# A helical minibinder against ZapA

The target was the cell division protein ZapA from Alphaproteobacteria. All structures and binding effects described here were predicted by computation, not measured.

Target sequence: MAQIKVHINGRSYDVACDDGQEEHVLRLGRYVDKKVGELANQIGQVGDTRLLVMAALVITDELSEAYGELEDIREGKAGVVGAGGGTSPADARAAEDIRALVRRIESIARSLEGA

Starting binder: SAARRAMRRIFAGIAERNARQLKRGARRVEESESEDEEEQAELRRSVLSVARSMLADADLFVEIVNQ

Predicted starting complex, target first:
Amino acid sequence: MAQIKVHINGRSYDVACDDGQEEHVLRLGRYVDKKVGELANQIGQVGDTRLLVMAALVITDELSEAYGELEDIREGKAGVVGAGGGTSPADARAAEDIRALVRRIESIARSLEGA
Amino acid sequence: SAARRAMRRIFAGIAERNARQLKRGARRVEESESEDEEEQAELRRSVLSVARSMLADADLFVEIVNQ
């Protein structure tokens, strides 16, 4: 078990990591620091906790987008899609449920812009 | 405040991008055909799980902005 210092937005945090993971964790810290700094430039120094939560959300969003891109590639390359094949009732219901959740997310996004 | 407006803009952008990604996910679920029903069921569960997580994220964005 090793202990290292990660610097984020001018503050130092002691982080424990497995032996051999030090450089990896330091790289993660630099990425987070970059995102926090970008957010602070856009919205000001609104508090370390708030900035860190926002950075975590932004990074999670980037990860989700990356997984979506990977999934699109796999679908395109593995694409055994029956032309004219019917959608099963289970697939149709799930797609409808997903789209309902999308509409709720879009409504929230509009409220954030218009508030 | 200018800070609150900027935070709203950033969070709205993230939520909009997540919504677009989920639309693609819904299309994948609806249009994908697999001979393995368990693979298809896993796809449905996976995309729904991500969708619920992204909705929770959007709710959290509102809470953060309103503090």

The binder laid two helices against ZapA. On the first, M7, F11 and I14 covered target M54 and V58, while R17, K23 and E30 formed salt bridges. On the second, V47, A51 and L55 followed target I98, L101 and I105. Each candidate was built on and compared with the reference, the best design so far.

## Around target A109 and I105

The first candidate combined A15V, N18V and L60Q. A15 had rested on target A109, while N18 grazed target D61 and L60 target V53 and L57. It came out behind in the prediction. V15 added target I105 and Q60 had no stable partner, but no single edit could be blamed.

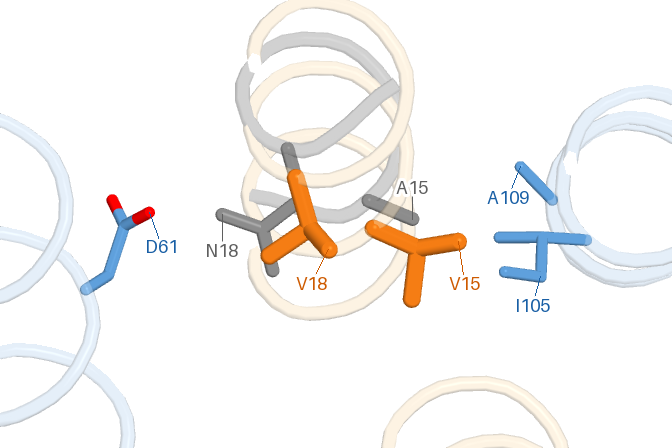
A15V and N18V near target D61, I105 and A109, with old side chains gray, new ones orange and target residues blue. In every panel, a dashed line is a polar contact in that particular model; the discussion ignores those that don't recur across predictions.

Next came E16Y, N18M, V29I and S34E. E16 had sat near target E113, N18 beside target D61 and V29 on target D91; loop residue S34 was free. This candidate came out ahead and became the reference. Y16 lay against target A109 and hydrogen-bonded to E113, while the other edits added no contacts. Relieving repulsion between glutamates plausibly helped, though it was not isolated.

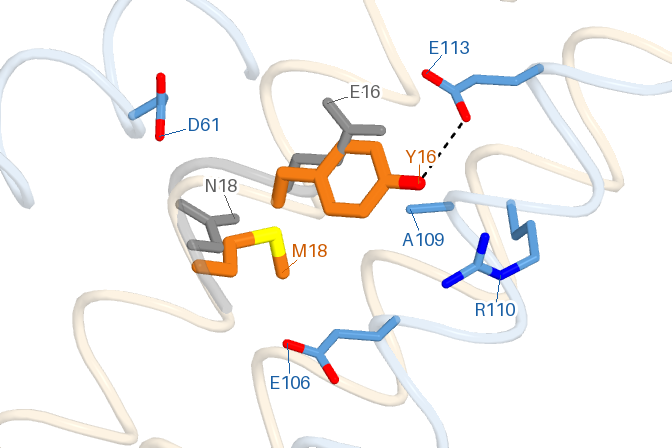
E16Y and N18M near target D61, A109 and E113.

L55A shortened a side chain lying on target R104 and I105. The prediction was level, and leucine stayed. A55 still reached target I105, and a new salt bridge from binder D59 to target R104 may have compensated.

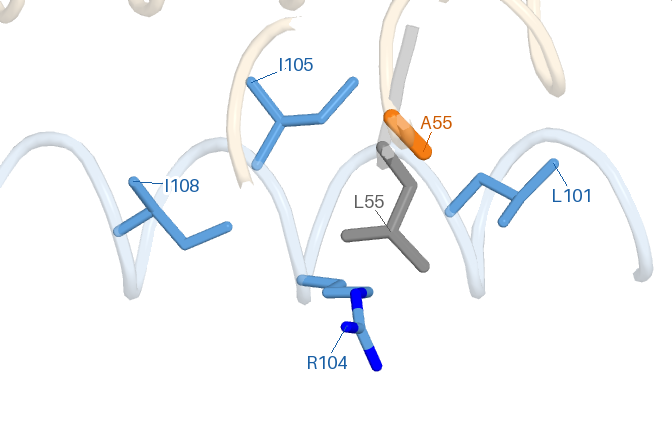
L55A near target R104 and I105.

## The target D91–R99 stretch and the hydrophobic patches

E30W, R44M, V47A and D59N were tried together. E30 and R44 had formed salt bridges with target R99 and D91, V47 had covered target I98, and D59 had skimmed target I108. The candidate fell far behind. W30 spread onto target G85 and G86, but both bridges vanished and A47 hardly reached its partner, losses that probably outweighed the gain.

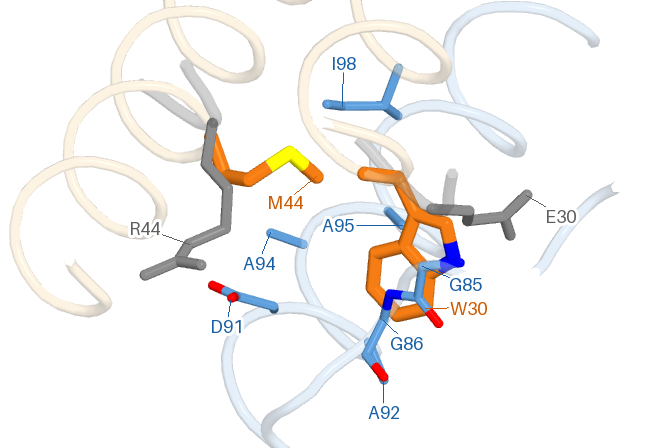
E30W and R44M near target G86, D91 and A95.

I14V, E30D and R44K conservatively changed the same bridging residues and the isoleucine on target V58 and D61. The prediction put them far behind. No reliable binding arrangement emerged, so the contacts offered no explanation, although every replacement had less reach.

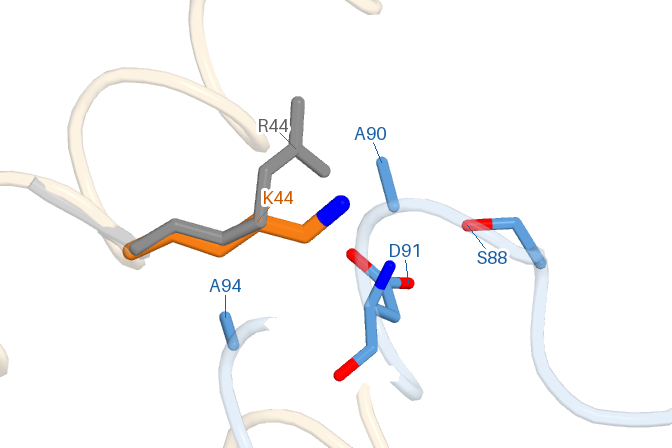
R44K overlaid on the reference pose, near target D91 and A94.

A12L, I29L and F61Y altered contacts with target A109, D91 and the L57/L112 pair, respectively. This set finished far behind and could not be placed with confidence. Crowding at position 12 or a hydroxyl among the target's leucines might have been responsible.

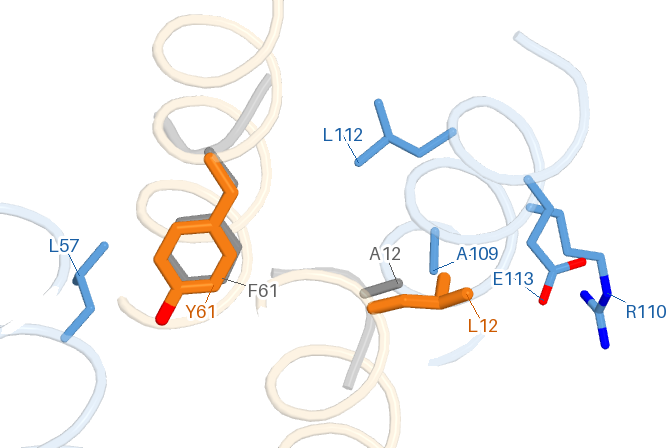
A12L and F61Y near target L57, A109 and L112.

Y16Q, I29Y and R52F replaced the partners of target E113 and D91, and an arginine brushing target L101. The result was far behind, with a pose too uncertain to reveal why.

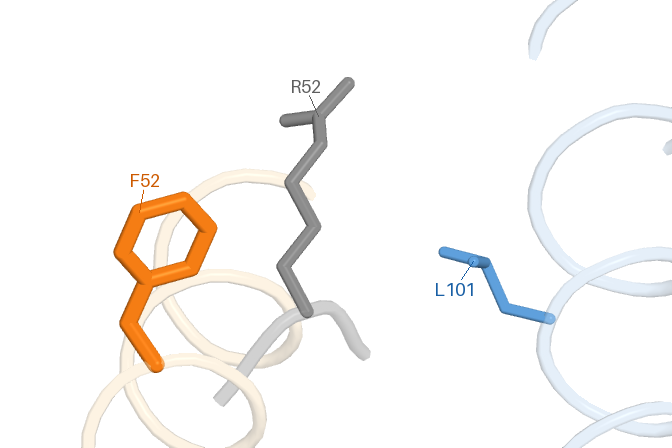
R52F overlaid on the reference pose, near target L101.

## The first helix along target E113, S64 and D72

Another candidate carried G13P, Y16R, Q21M and L55A. G13 had no regular partner, Y16 and Q21 had hydrogen-bonded to target E113 and S64, and L55 had touched target R104 and I105. It drew level and was not kept. R16 formed a salt bridge with target E113 but approached target R110, so attraction and repulsion may have offset each other. M21 stayed against target S64.

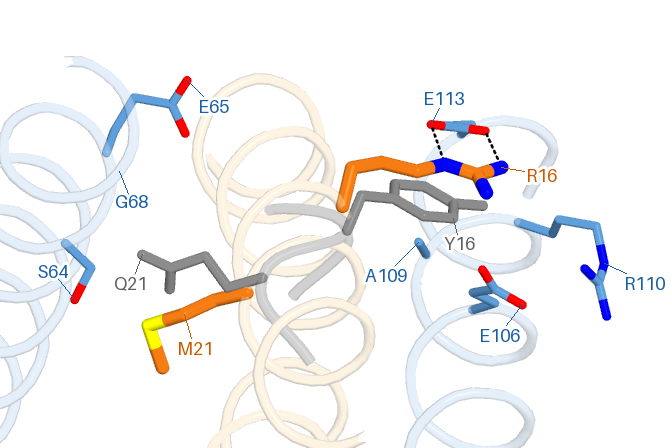
Y16R and Q21M near target S64, R110 and E113.

R8Y, Y16V, R24Y and Q67S followed. R8 had lain on target L112 and A115, Y16 and R24 had bonded to target E113 and D72, and Q67 had grazed target R50. This combination came out far behind. Y8 kept its neighbors, but V16 lost the hydrogen bond and Y24 exchanged a salt bridge for a hydrogen bond; either could have contributed.

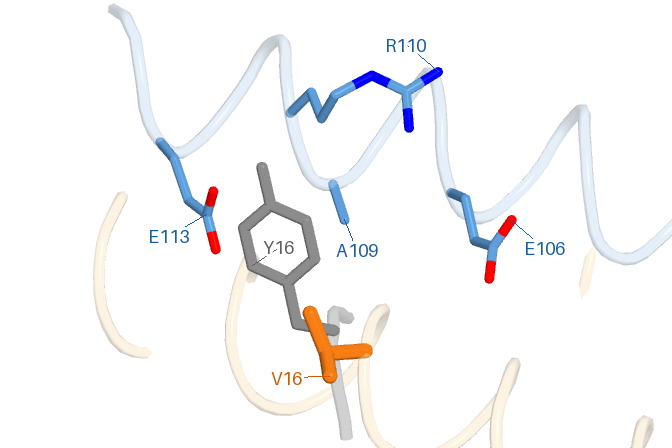
Y16V near target A109 and E113.

## The edges at target D91 and I43

Q40N shortened a second-helix residue hydrogen-bonded to target D91. The prediction scarcely moved, and glutamine stayed. N40 lost the contact, suggesting that this bond mattered little.

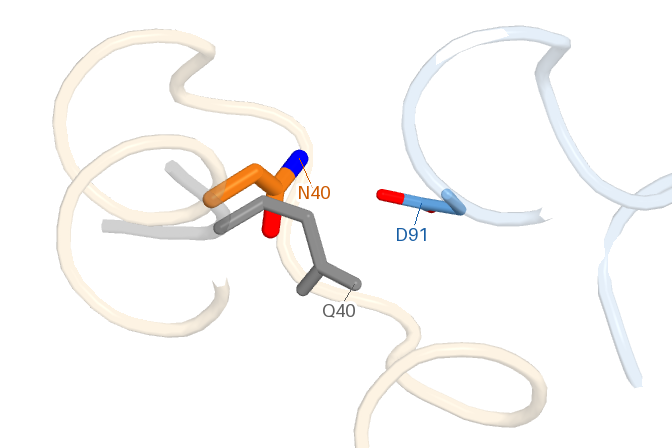
Q40N near target D91.

A3W, F11Y, R24N and A26V changed residues touching target I43, M54/L57, D72 and A95/I98/R99, respectively. The candidate finished even and was set aside. W3 reached target R50 and M54, Y11 kept only target L57, N24 lost the salt bridge and V26 held its contacts. Gains and losses may have balanced.

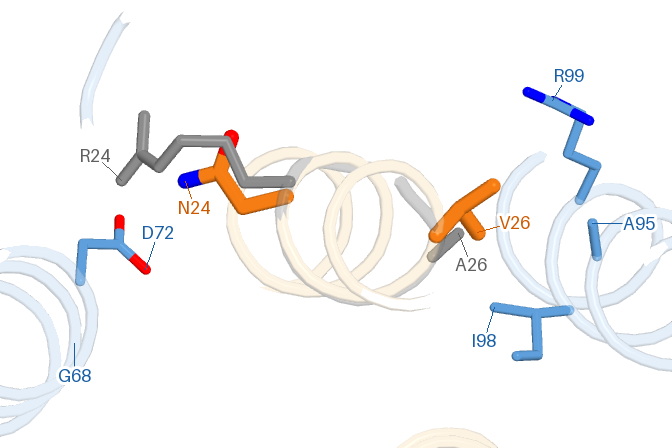
A26V and R24N near target D72, A95, I98 and R99.

In the set E30K, E33D, A51V and L55Q, the old residues had met target R99, V81, L101 and R104/I105, in that order. It landed far behind, without a dependable pose. Lysine facing target R99 was a plausible liability, though the other edits could not be cleared.

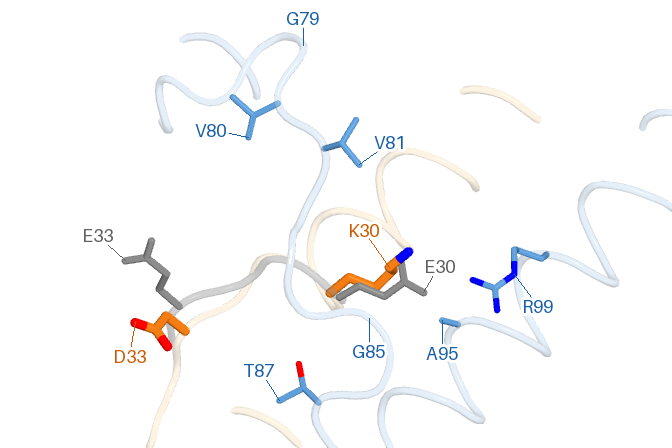
E30K and E33D near target V81 and R99.

## The center, from target L57 to S64

A12V, R44N and M54F came together. A12 had touched target A109, R44 had bridged to target D91, and M54 had only skimmed target I105. The prediction placed this candidate ahead, and all three edits were carried forward. F54 spanned target L57, T60 and I105, N44 hydrogen-bonded to target D91, and V12 met target E113. The ring probably filled spare hydrophobic space, although it was never tested alone.

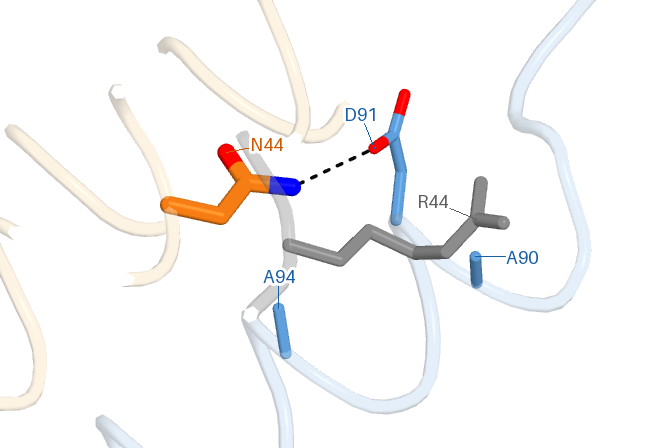
R44N near target A90, D91 and A94.

A15V, A26Q and F61L enlarged alanines near target A109 and I98 and removed a ring lying on target V53, M54, L57 and L112. The candidate trailed far behind, and its placement was uncertain. Overfilling tight sites or underfilling the ring's site could each have explained it.

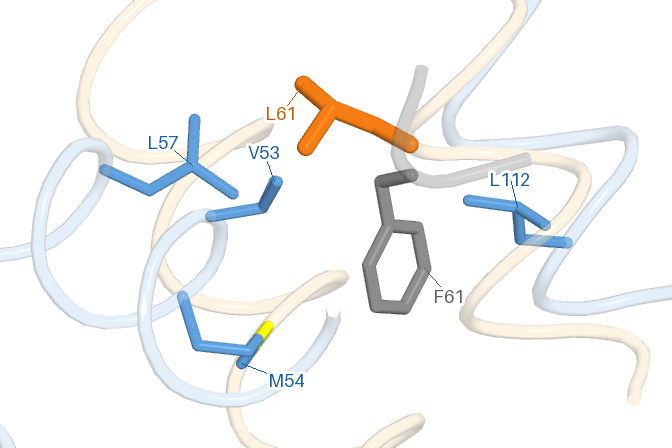
F61L near target V53, M54, L57 and L112.

V12A, N44R and F54M restored earlier residues, alongside Y16R. V12 and Y16 had contacted target E113, N44 target D91, and F54 the central patch. This came out behind. R16 and R44 formed salt bridges, but binder M54 lost target L57 and T60, and F11 lost target I108 and L112. The charge pairs apparently could not replace that packing.

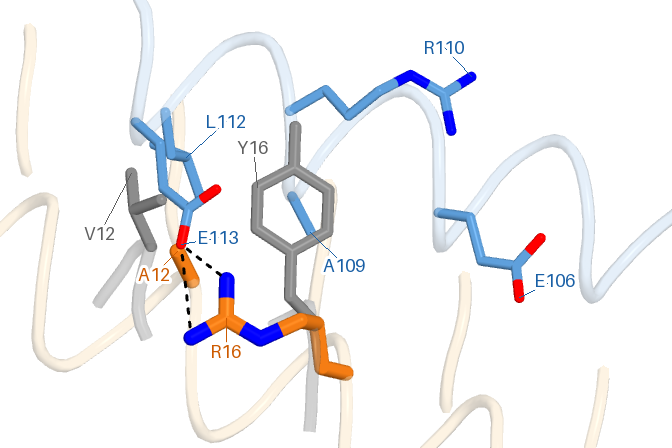
Y16R and V12A near target A109, R110 and E113.

V50L lengthened a second-helix residue touching target L63 and Y67. It moved ahead in the prediction and became the reference. L50 settled against target S64 instead. Leucine's reach or its stronger preference for helices may have helped; the contacts alone did not explain the gain.

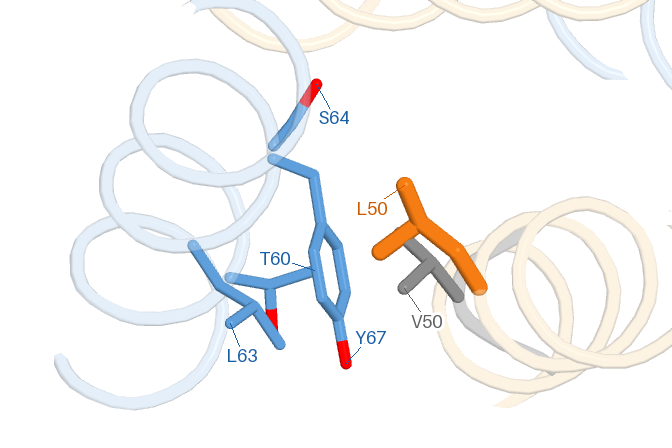
V50L near target L63, S64 and Y67.

V12L, M18W and L55A altered residues on target A109/E113, T60/S64 and L101/R104/I105, respectively. Together they fell far behind. L12 kept its partners, W18 shifted to target L57 and T60, and A55 nearly lost contact. Since L55A alone had been neutral in an earlier reference, added bulk at 12 or 18 seemed the likelier cause.

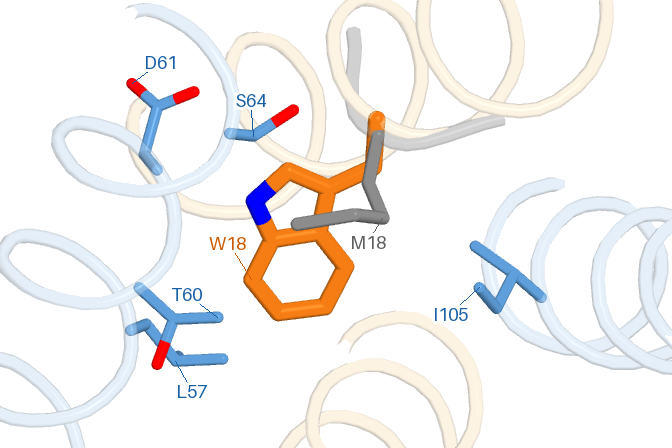
M18W near target L57, T60 and S64.

Q21R replaced a glutamine that by then only brushed target S64 and G68. It came out level and was not adopted. R21 gained a salt bridge to target D61 and a hydrogen bond to S64, perhaps offset by the cost of stripping water from polar groups.

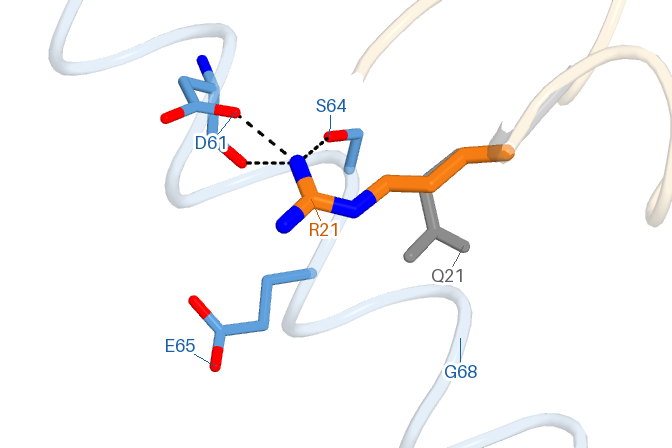
Q21R near target D61, S64 and E65.

## The patch at target R50 and V53

I64D put an acid where isoleucine had covered target T49, R50 and V53. The prediction left it behind, so isoleucine stayed. D64 formed a salt bridge with target R50 but lost T49 and V53, suggesting that nonpolar coverage was worth more here.

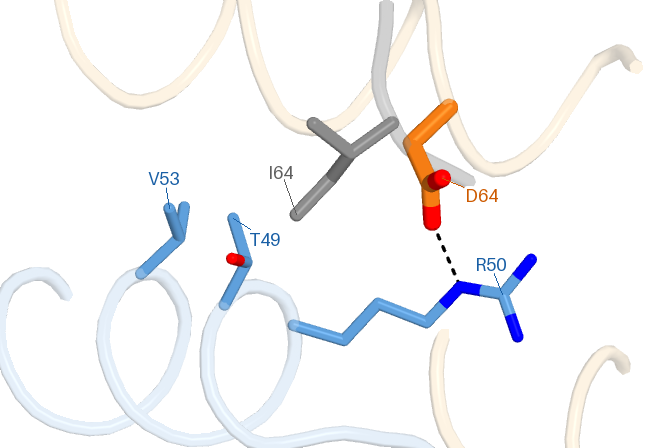
I64D near target T49, R50 and V53.

## The whole interface

The best design was the V50L candidate, which also carried A12V, E16Y, N18M, V29I, S34E, R44N and M54F. It came out far ahead of the start in the prediction, with a confidently modelled interface.

Best binder: SAARRAMRRIFVGIAYRMARQLKRGARRIEESEEEDEEEQAELNRSVLSLARSFLADADLFVEIVNQ

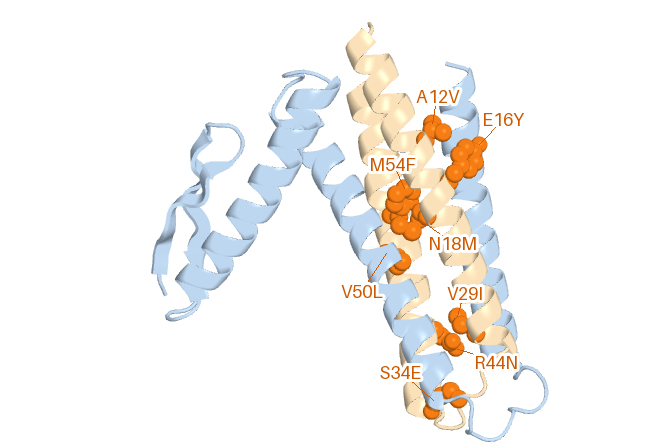
The final complex, with the target pale blue, the binder pale orange and side chains differing from the start as orange spheres.

The predictions favored a hydrophobic center, with binder F11, I14, F54 and F61 around target L57, flanked by M18 and L50 at target S64. Single edits supported leucine over valine at 50 and isoleucine over aspartate at 64. Grouped edits pointed less firmly to an aromatic ring at 54, tyrosine at 16 facing target E113, and glutamate at 30 facing target R99. Binder positions 21, 40 and 55 tolerated the single edits tried.

The changes to avoid, all seen only in combinations, were replacing binder E30 or F61, or placing leucine at 12, valine at 15 or tryptophan at 18. Added salt bridges brought no predicted gain by themselves, and one that displaced hydrophobic packing at 64 came out behind.